# Shaping a nanobody against a Bacteroidota transcriptional repressor

The starting design was a 116-residue nanobody with no clear place to sit: its predicted position on the target was too uncertain to trust. That target was a transcriptional repressor from Bacteroidota, and the sequence used may cover just one of its domains.

Target sequence: MSGQEKTKQYLRARKLKATPIRVELMQLFKDNGAALPYSDIQKNLSSYDRVTLYRTINALIDNGIVHKASTSGDEVYYALCSPECSNQCHHHEHIHFKCTKCNEVSCVQAQQSFEINIPGYQIDELSIEVKGMCKKCLV

Starting nanobody: EVQLVESGGGLVQAGGSLGLSCSASGLTFSHYTMGWYRQAPGKQREFVARILSSGSTEYADTVKGRFTISRDNAKNTVYLQMNSLKPEDTAVYYCSSSLAYIFEYWGQGTLVTVSS

Predicted starting complex, target first:
Amino acid sequence: MSGQEKTKQYLRARKLKATPIRVELMQLFKDNGAALPYSDIQKNLSSYDRVTLYRTINALIDNGIVHKASTSGDEVYYALCSPECSNQCHHHEHIHFKCTKCNEVSCVQAQQSFEINIPGYQIDELSIEVKGMCKKCLV
Amino acid sequence: EVQLVESGGGLVQAGGSLGLSCSASGLTFSHYTMGWYRQAPGKQREFVARILSSGSTEYADTVKGRFTISRDNAKNTVYLQMNSLKPEDTAVYYCSSSLAYIFEYWGQGTLVTVSS
């Protein structure tokens, strides 16, 4: 009981109506991890049409709950926002790591910072994809 | 329902060591960041240590080199090994779990008293 009610309270605290689809999407993250490919979202929420699903995802993005995480491959991931992967980091040092063994996508911090500067352009967002083996899978 | 239960608190002499553990239920443990916070009487709760789902660890400056956090995903348990304890380490220690700081849970706490 408390799991869905906690989710509803969280959404309401962010000034979002706790609609069924929003609650279901948040519960999917709660149960399956902080990052999900769109295909998993669509499959688990297949009773909703694609327009409603995209609108729901975008509402969570616009309210700073979820962000778009790009990985090299054929699919977009969506990830919960956290302090390690906050909106304040989205034009540098924002690294998404995809483990090729367990397929988990996580937001990680590089030991060495780097700057990307494109003369004459304002960079609003930087997303860096890394593939390999996560610490859990290396053991 | 998510439950976090701490154990291992007690009285220890300054310079001594103490190990805390926290057993978690009702969550997919391997996906959660686990952590320890502490609250001394009359003070605000402060961060002590955390261990991410990736296994990466972070420590408050005041405990670096003395405390070690670890996790056992098979047992749904997070540990805090506290060495070289000081009287200022006296506090109620709380276990925490977090998925992206959106799904956060807390234990009821275990008291650690370090006598001089």

All structures and effects described here come from computational prediction rather than measurement, so real binding may differ. A script chose the mutations, and each variant was built on the running best and compared with it. Residues are numbered sequentially along each chain, without an antibody numbering scheme.

## CDR3 and CDR1

With F103G introduced into CDR3, the nanobody's third binding loop, the predicted verdict for binding was impairment. Neither version had a reliable position on the target, so no particular contact could be blamed. Glycine removes an aromatic ring and loosens the backbone, and either might have mattered. The starting design remained the running best.

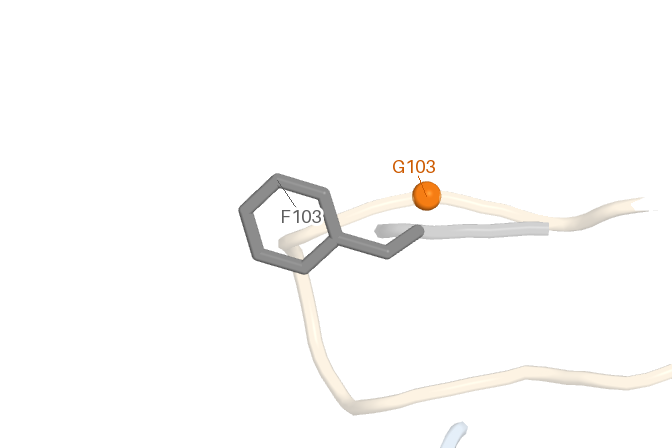
F103G with the old binder laid onto the new pose, the old side chain in gray and the new in orange; target residues, blue in the close-ups, are too distant to appear here. In every panel, a dashed line is a polar contact in that particular model; the discussion ignores those that don't recur across predictions.

In silico, the S98L variant's affinity was about on par with the running best. Replacing a small polar CDR3 side chain with a larger hydrophobic one left the placement unresolved, with no contacts to interpret. The mutation was not kept.

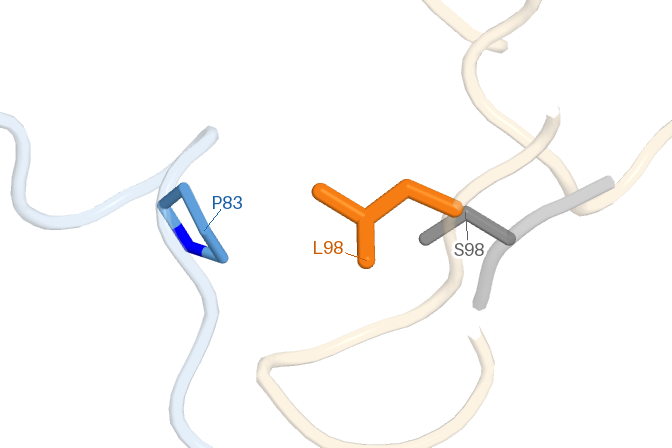
S98L in the nanobody, shown with target P83.

Predicted binding strength for the L99V variant seemed lower than for the running best. Valine is shorter than leucine and branches closer to the backbone, which may have suited CDR3 less well, but the complex was too uncertain to reveal a cause. L99 stayed.

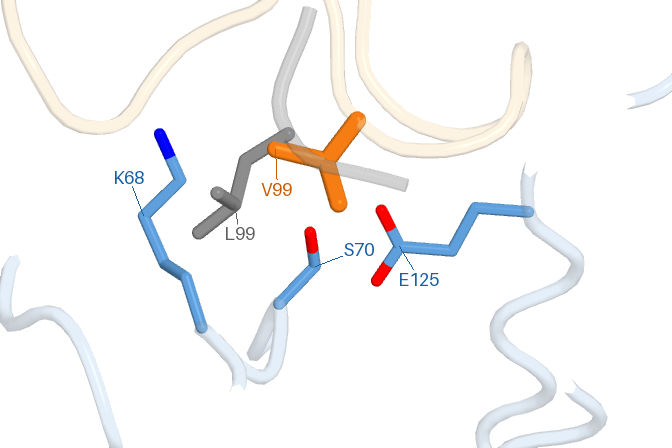
L99V with target K68, S70 and E125, the old binder laid onto the new pose.

The Y32W+I102V variant probably bound more strongly, going by the prediction, and became the running best. The nanobody now had a well-defined position. W32 in CDR1 lay against target K30, while V102 in CDR3 met Y10 and M26, all three in helical parts of the target.

A broad tryptophan ring can cover the hydrocarbon stretch of a lysine, and valine suits a hydrophobic patch of tyrosine and methionine. Both contacts made chemical sense, but the mutations arrived together, so neither could take the credit alone.

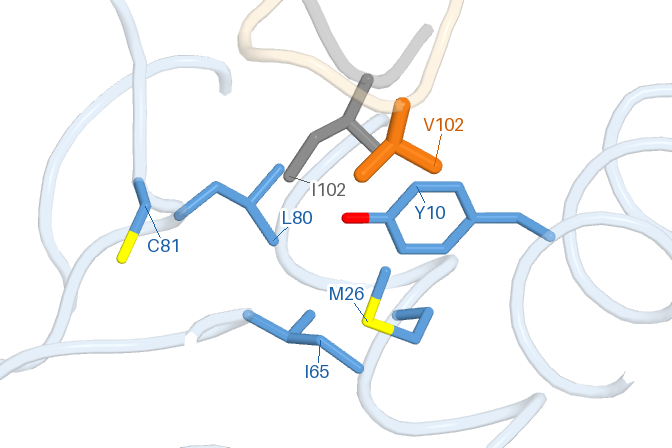
I102V, one mutation of the pair, with target Y10, M26, I65, L80 and C81.

## CDR2 beside target E84

Once the binder acquired S53R, the modelled complex was less stable. S53 in CDR2 had hydrogen-bonded to E84, in a target loop, through both its backbone and its side chain. With arginine, the nanobody's position became uncertain again. A positive charge looks attractive beside glutamate, but this spot apparently depended on the short reach of serine's hydroxyl. S53 was retained.

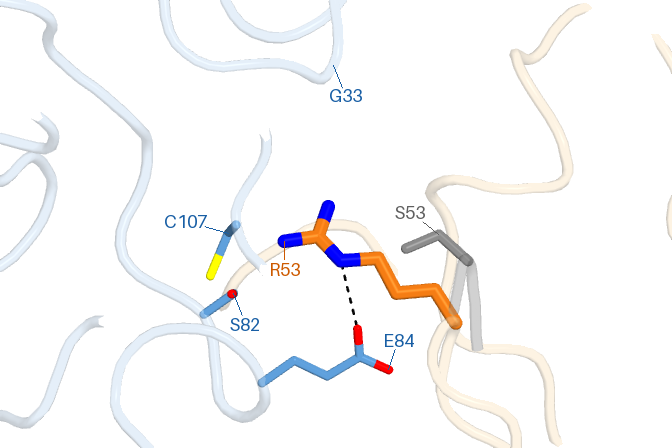
S53R with target G33, S82, E84 and C107.

## The aromatic residues of CDR3

When F103S was introduced, the computed verdict for binding was severe impairment. F103 had rested against target K30 and L80, spanning a helix and a strand, and the serine variant could no longer be placed reliably. A small polar side chain presumably could not cover the nonpolar surface that the ring had occupied. The variant was discarded.

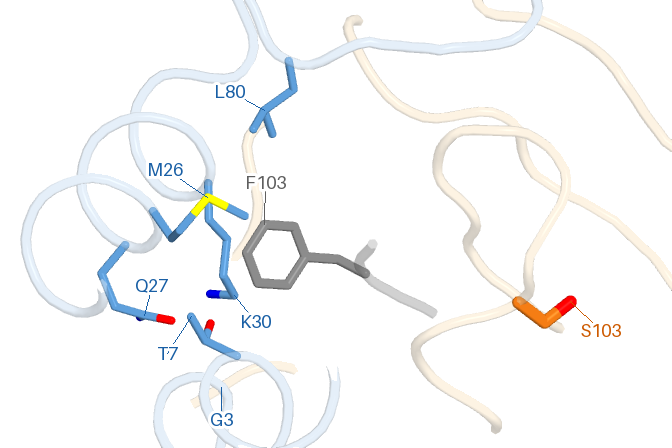
F103S laid onto the earlier design's pose, with target residues including M26, K30 and L80.

In silico, the Y101V variant's affinity declined relative to the running best. Y101 had lain along target loop residues C81, S82 and P83, with a hydrogen bond joining its backbone to that of C81. Valine left no dependable arrangement and was dropped. Aromatic rings often sit well against proline, and valine probably offered too little surface to do the same job.

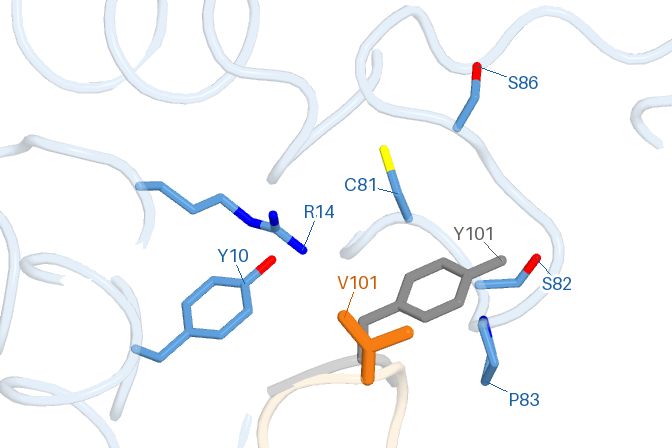
Y101V with target residues including Y10, C81, S82 and P83.

For the Y101W variant, computed binding strength appeared lower than for the running best. Tyrosine's fit along target C81 to P83 again gave way to an uncertain placement, so being aromatic was not enough. With both a smaller and a larger replacement faring worse, the site seemed to favor tyrosine's particular shape, or perhaps its hydroxyl. Y101 stayed.

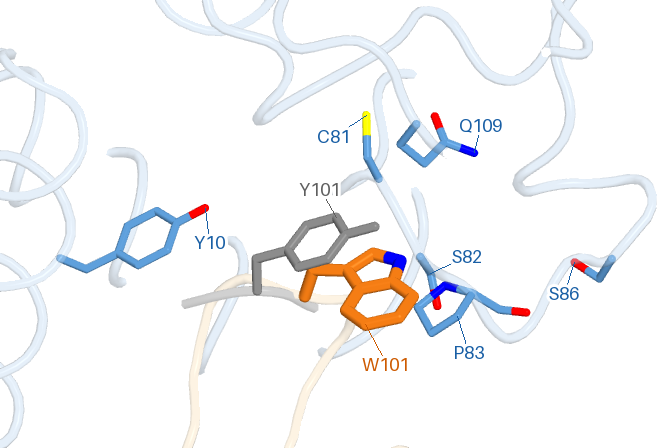
Y101W with target Y10, C81, S82, P83, S86 and Q109.

The F103L variant was expected to bind far less strongly. Leucine kept the position hydrophobic, yet the defined complex, with its contacts to target K30 and L80, was lost. Together with the glycine and serine results, this suggested that the position needed the breadth and flatness of a phenyl ring. F103 was kept.

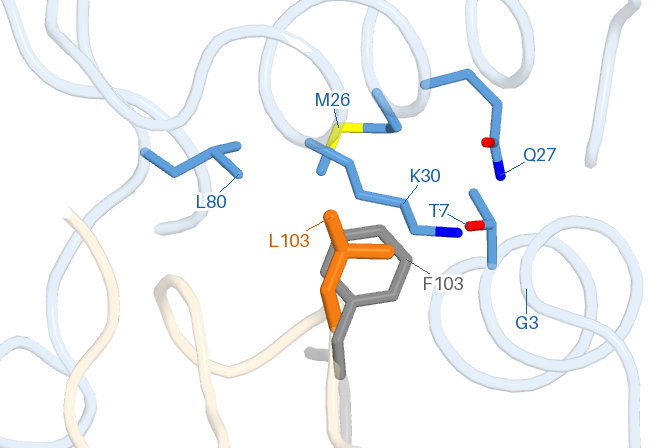
F103L with target G3, T7, M26, Q27, K30 and L80.

## The polar contacts of CDR2 and CDR1

With the binder carrying S54F, the complex was predicted to be less stable. S54 had used its backbone to hydrogen-bond to target K135, and the variant had no settled position. Phenylalanine has the same backbone groups, so that bond alone did not explain the result. Its bulk may have crowded the site or reshaped CDR2. Serine remained.

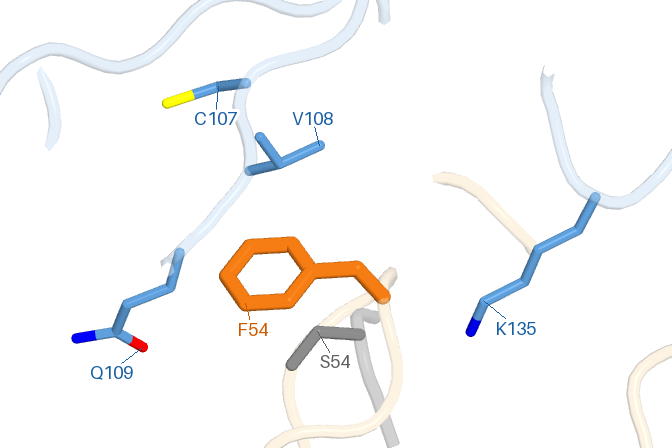
S54F with target C107, V108, Q109 and K135.

When H31L+S53H was introduced, the predicted effect on binding was impairment. H31 in CDR1 had touched target G33 and A34 and hydrogen-bonded to target E104, while S53 had held target E84. The double variant's placement was unreliable, and neither mutation was kept.

Leucine's side chain cannot form hydrogen bonds, and histidine at 53, like arginine before it, is considerably larger than serine. Either change, or both, could have caused the decline.

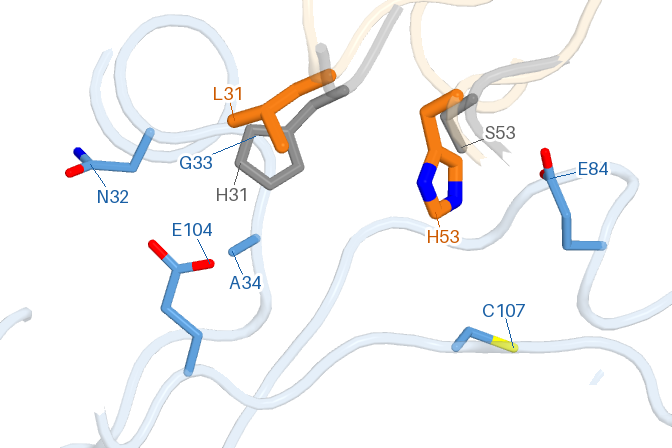
H31L+S53H with target residues including G33, A34, E84 and E104.

## CDR3 against target Y10 and M26

In silico, the V102S variant's affinity fell far below that of the running best. V102 had nestled against target Y10 and M26, whereas the serine variant lacked a clear position. The likely reason was that a hydroxyl is costly to bury on a hydrophobic patch and fills less of it than valine does. V102 stayed.

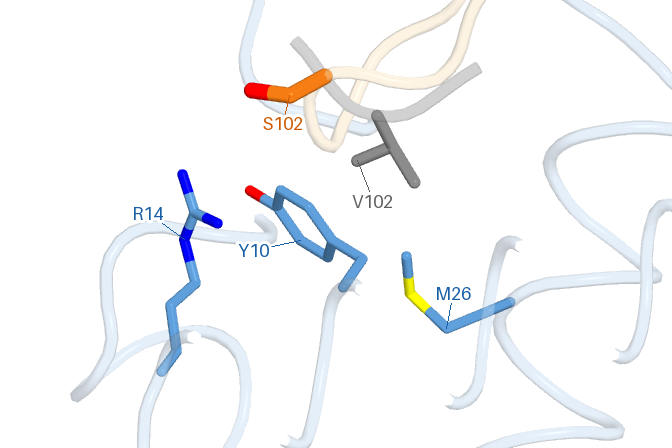
V102S laid onto the earlier design's pose, with target Y10, R14 and M26.

## Along target L80 to E84

Modelled binding strength for the L52W variant seemed higher than for the running best. L52 in CDR2 had contacted target E84, and tryptophan extended that contact to P83, plausibly because its wide ring suited the proline surface. Elsewhere, binder H31 settled against target E104, while binder T33 lost a hydrogen bond to target E84. The exchange appeared worthwhile, and W52 was carried forward.

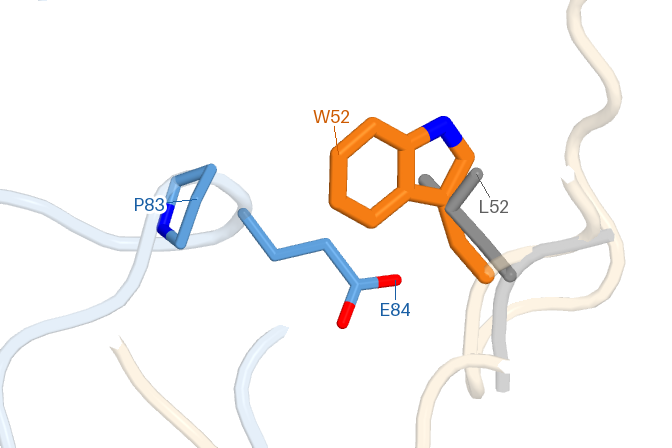
L52W with target P83 and E84.

The A100G variant probably bound more strongly, according to the model. A100 in CDR3 had leaned on target L80, whereas glycine only grazed the stretch from L80 to P83. Its neighbor in the binder, L99, now reached L80 instead. Removing a methyl group may have given the loop the room or flexibility to bring a larger hydrophobic side chain into contact. G100 joined the running best.

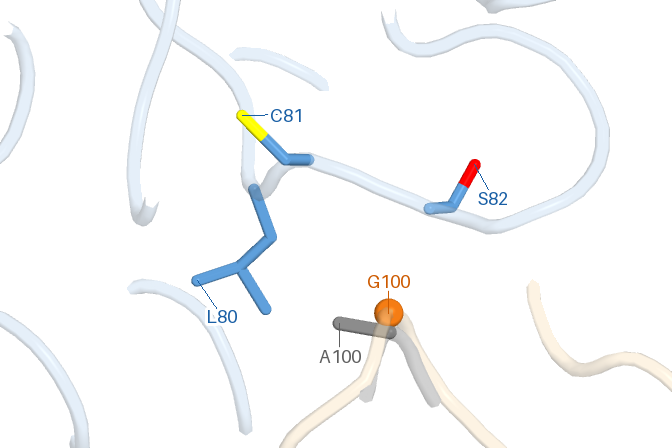
A100G with target L80, C81 and S82.

## The edge of CDR1

After the binder acquired G26D, the computed complex was more stable. G26 had only brushed target K30, and aspartate made no consistent target contact, so direct interactions did not explain the gain.

The differences lay elsewhere. Binder E1, in the framework, gained contact with target S2 and a salt bridge to K30, and binder Y105 gained a hydrogen bond to the backbone of target G3. Meanwhile, the backbone bond between binder Y101 and target C81 disappeared. The mutation may have acted indirectly by shifting how the nanobody sat, and it was carried forward.

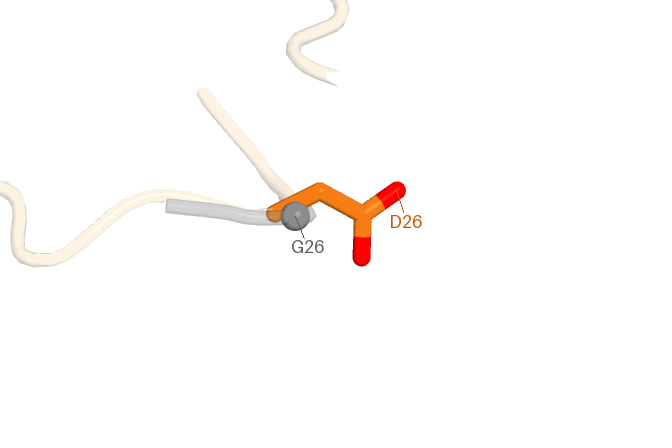
G26D, with no target residue near enough to be drawn.

## CDR3 across the target's helices and L80

With G100T+F103W introduced, the predicted verdict for binding was severe impairment. G100 had skimmed target L80 to P83, and F103 had by now been sitting among target G3, M26, K30 and L80. Enlarging both residues left the complex poorly defined. Threonine may have taken back the space that glycine freed, or tryptophan may have overfilled the phenylalanine site, but the pair could not separate these possibilities. Both were dropped.

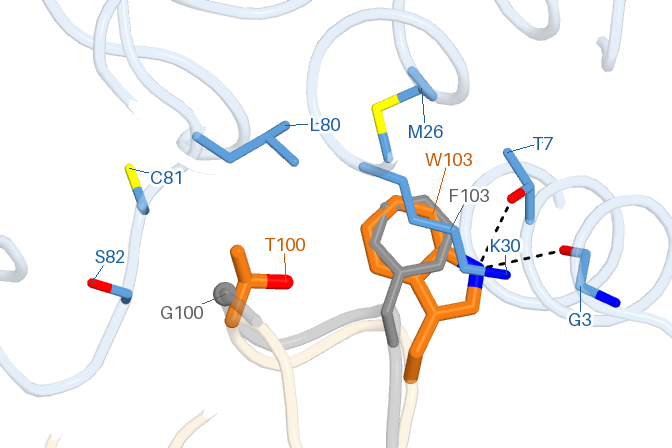
G100T+F103W with target residues including G3, M26, K30, L80 and C81.

In silico, the V102F variant's affinity declined sharply relative to the running best. V102 had contacted target K6, Y10 and M26. Phenylalanine still met Y10 and hydrogen-bonded to it through its backbone, but it lay against R14 and I65 in place of K6 and M26.

Binder Y101 regained its backbone bond with target C81 but lost contact with Y10. Binder E1 lost its salt bridge to target K30, and binder F103 parted from target G3. The larger ring seemed to find new partners at the expense of the surrounding fit, and valine was retained.

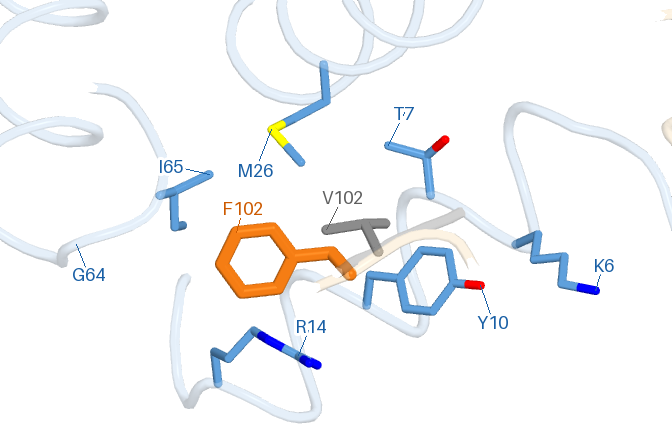
V102F with target residues including K6, Y10, R14, M26 and I65.

## The whole interface

The best design overall carried G26D+Y32W+L52W+A100G+I102V. It was predicted to bind far better than the starting nanobody, and its interface was modelled with confidence.

Final nanobody: EVQLVESGGGLVQAGGSLGLSCSASDLTFSHWTMGWYRQAPGKQREFVARIWSSGSTEYADTVKGRFTISRDNAKNTVYLQMNSLKPEDTAVYYCSSSLGYVFEYWGQGTLVTVSS

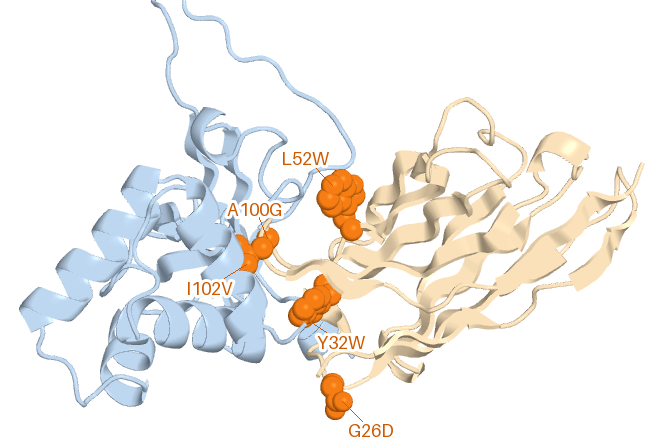
The final complex, with the target in pale blue, the binder in pale orange and the side chains that differ from the start as orange spheres.

Against this target, the predictions favored a closely fitted hydrophobic core in CDR3. They preferred phenylalanine at binder position 103, against target M26, K30 and L80, and a compact valine at 102, against Y10 and M26. Every large loss involved one of these two positions. Tyrosine suited 101, along target C81 to P83, and glycine at 100 appeared to let leucine at 99 reach target L80.

Around that core, the favored binder had tryptophan at 52 against target P83 and E84, and serines at 53 and 54, hydrogen-bonded to E84 and, through the backbone, K135. Aspartate at 26 helped, apparently indirectly. Histidine at 31 bonded to target E104 and tryptophan at 32 covered target K30, though neither position was tested alone.

The predictions argued against serine at 102 or 103, added bulk at 53, 54 or 102, and even conservative-looking swaps such as Y101W and F103L. In the core, they favored side chains that matched the target in size and shape as well as chemistry.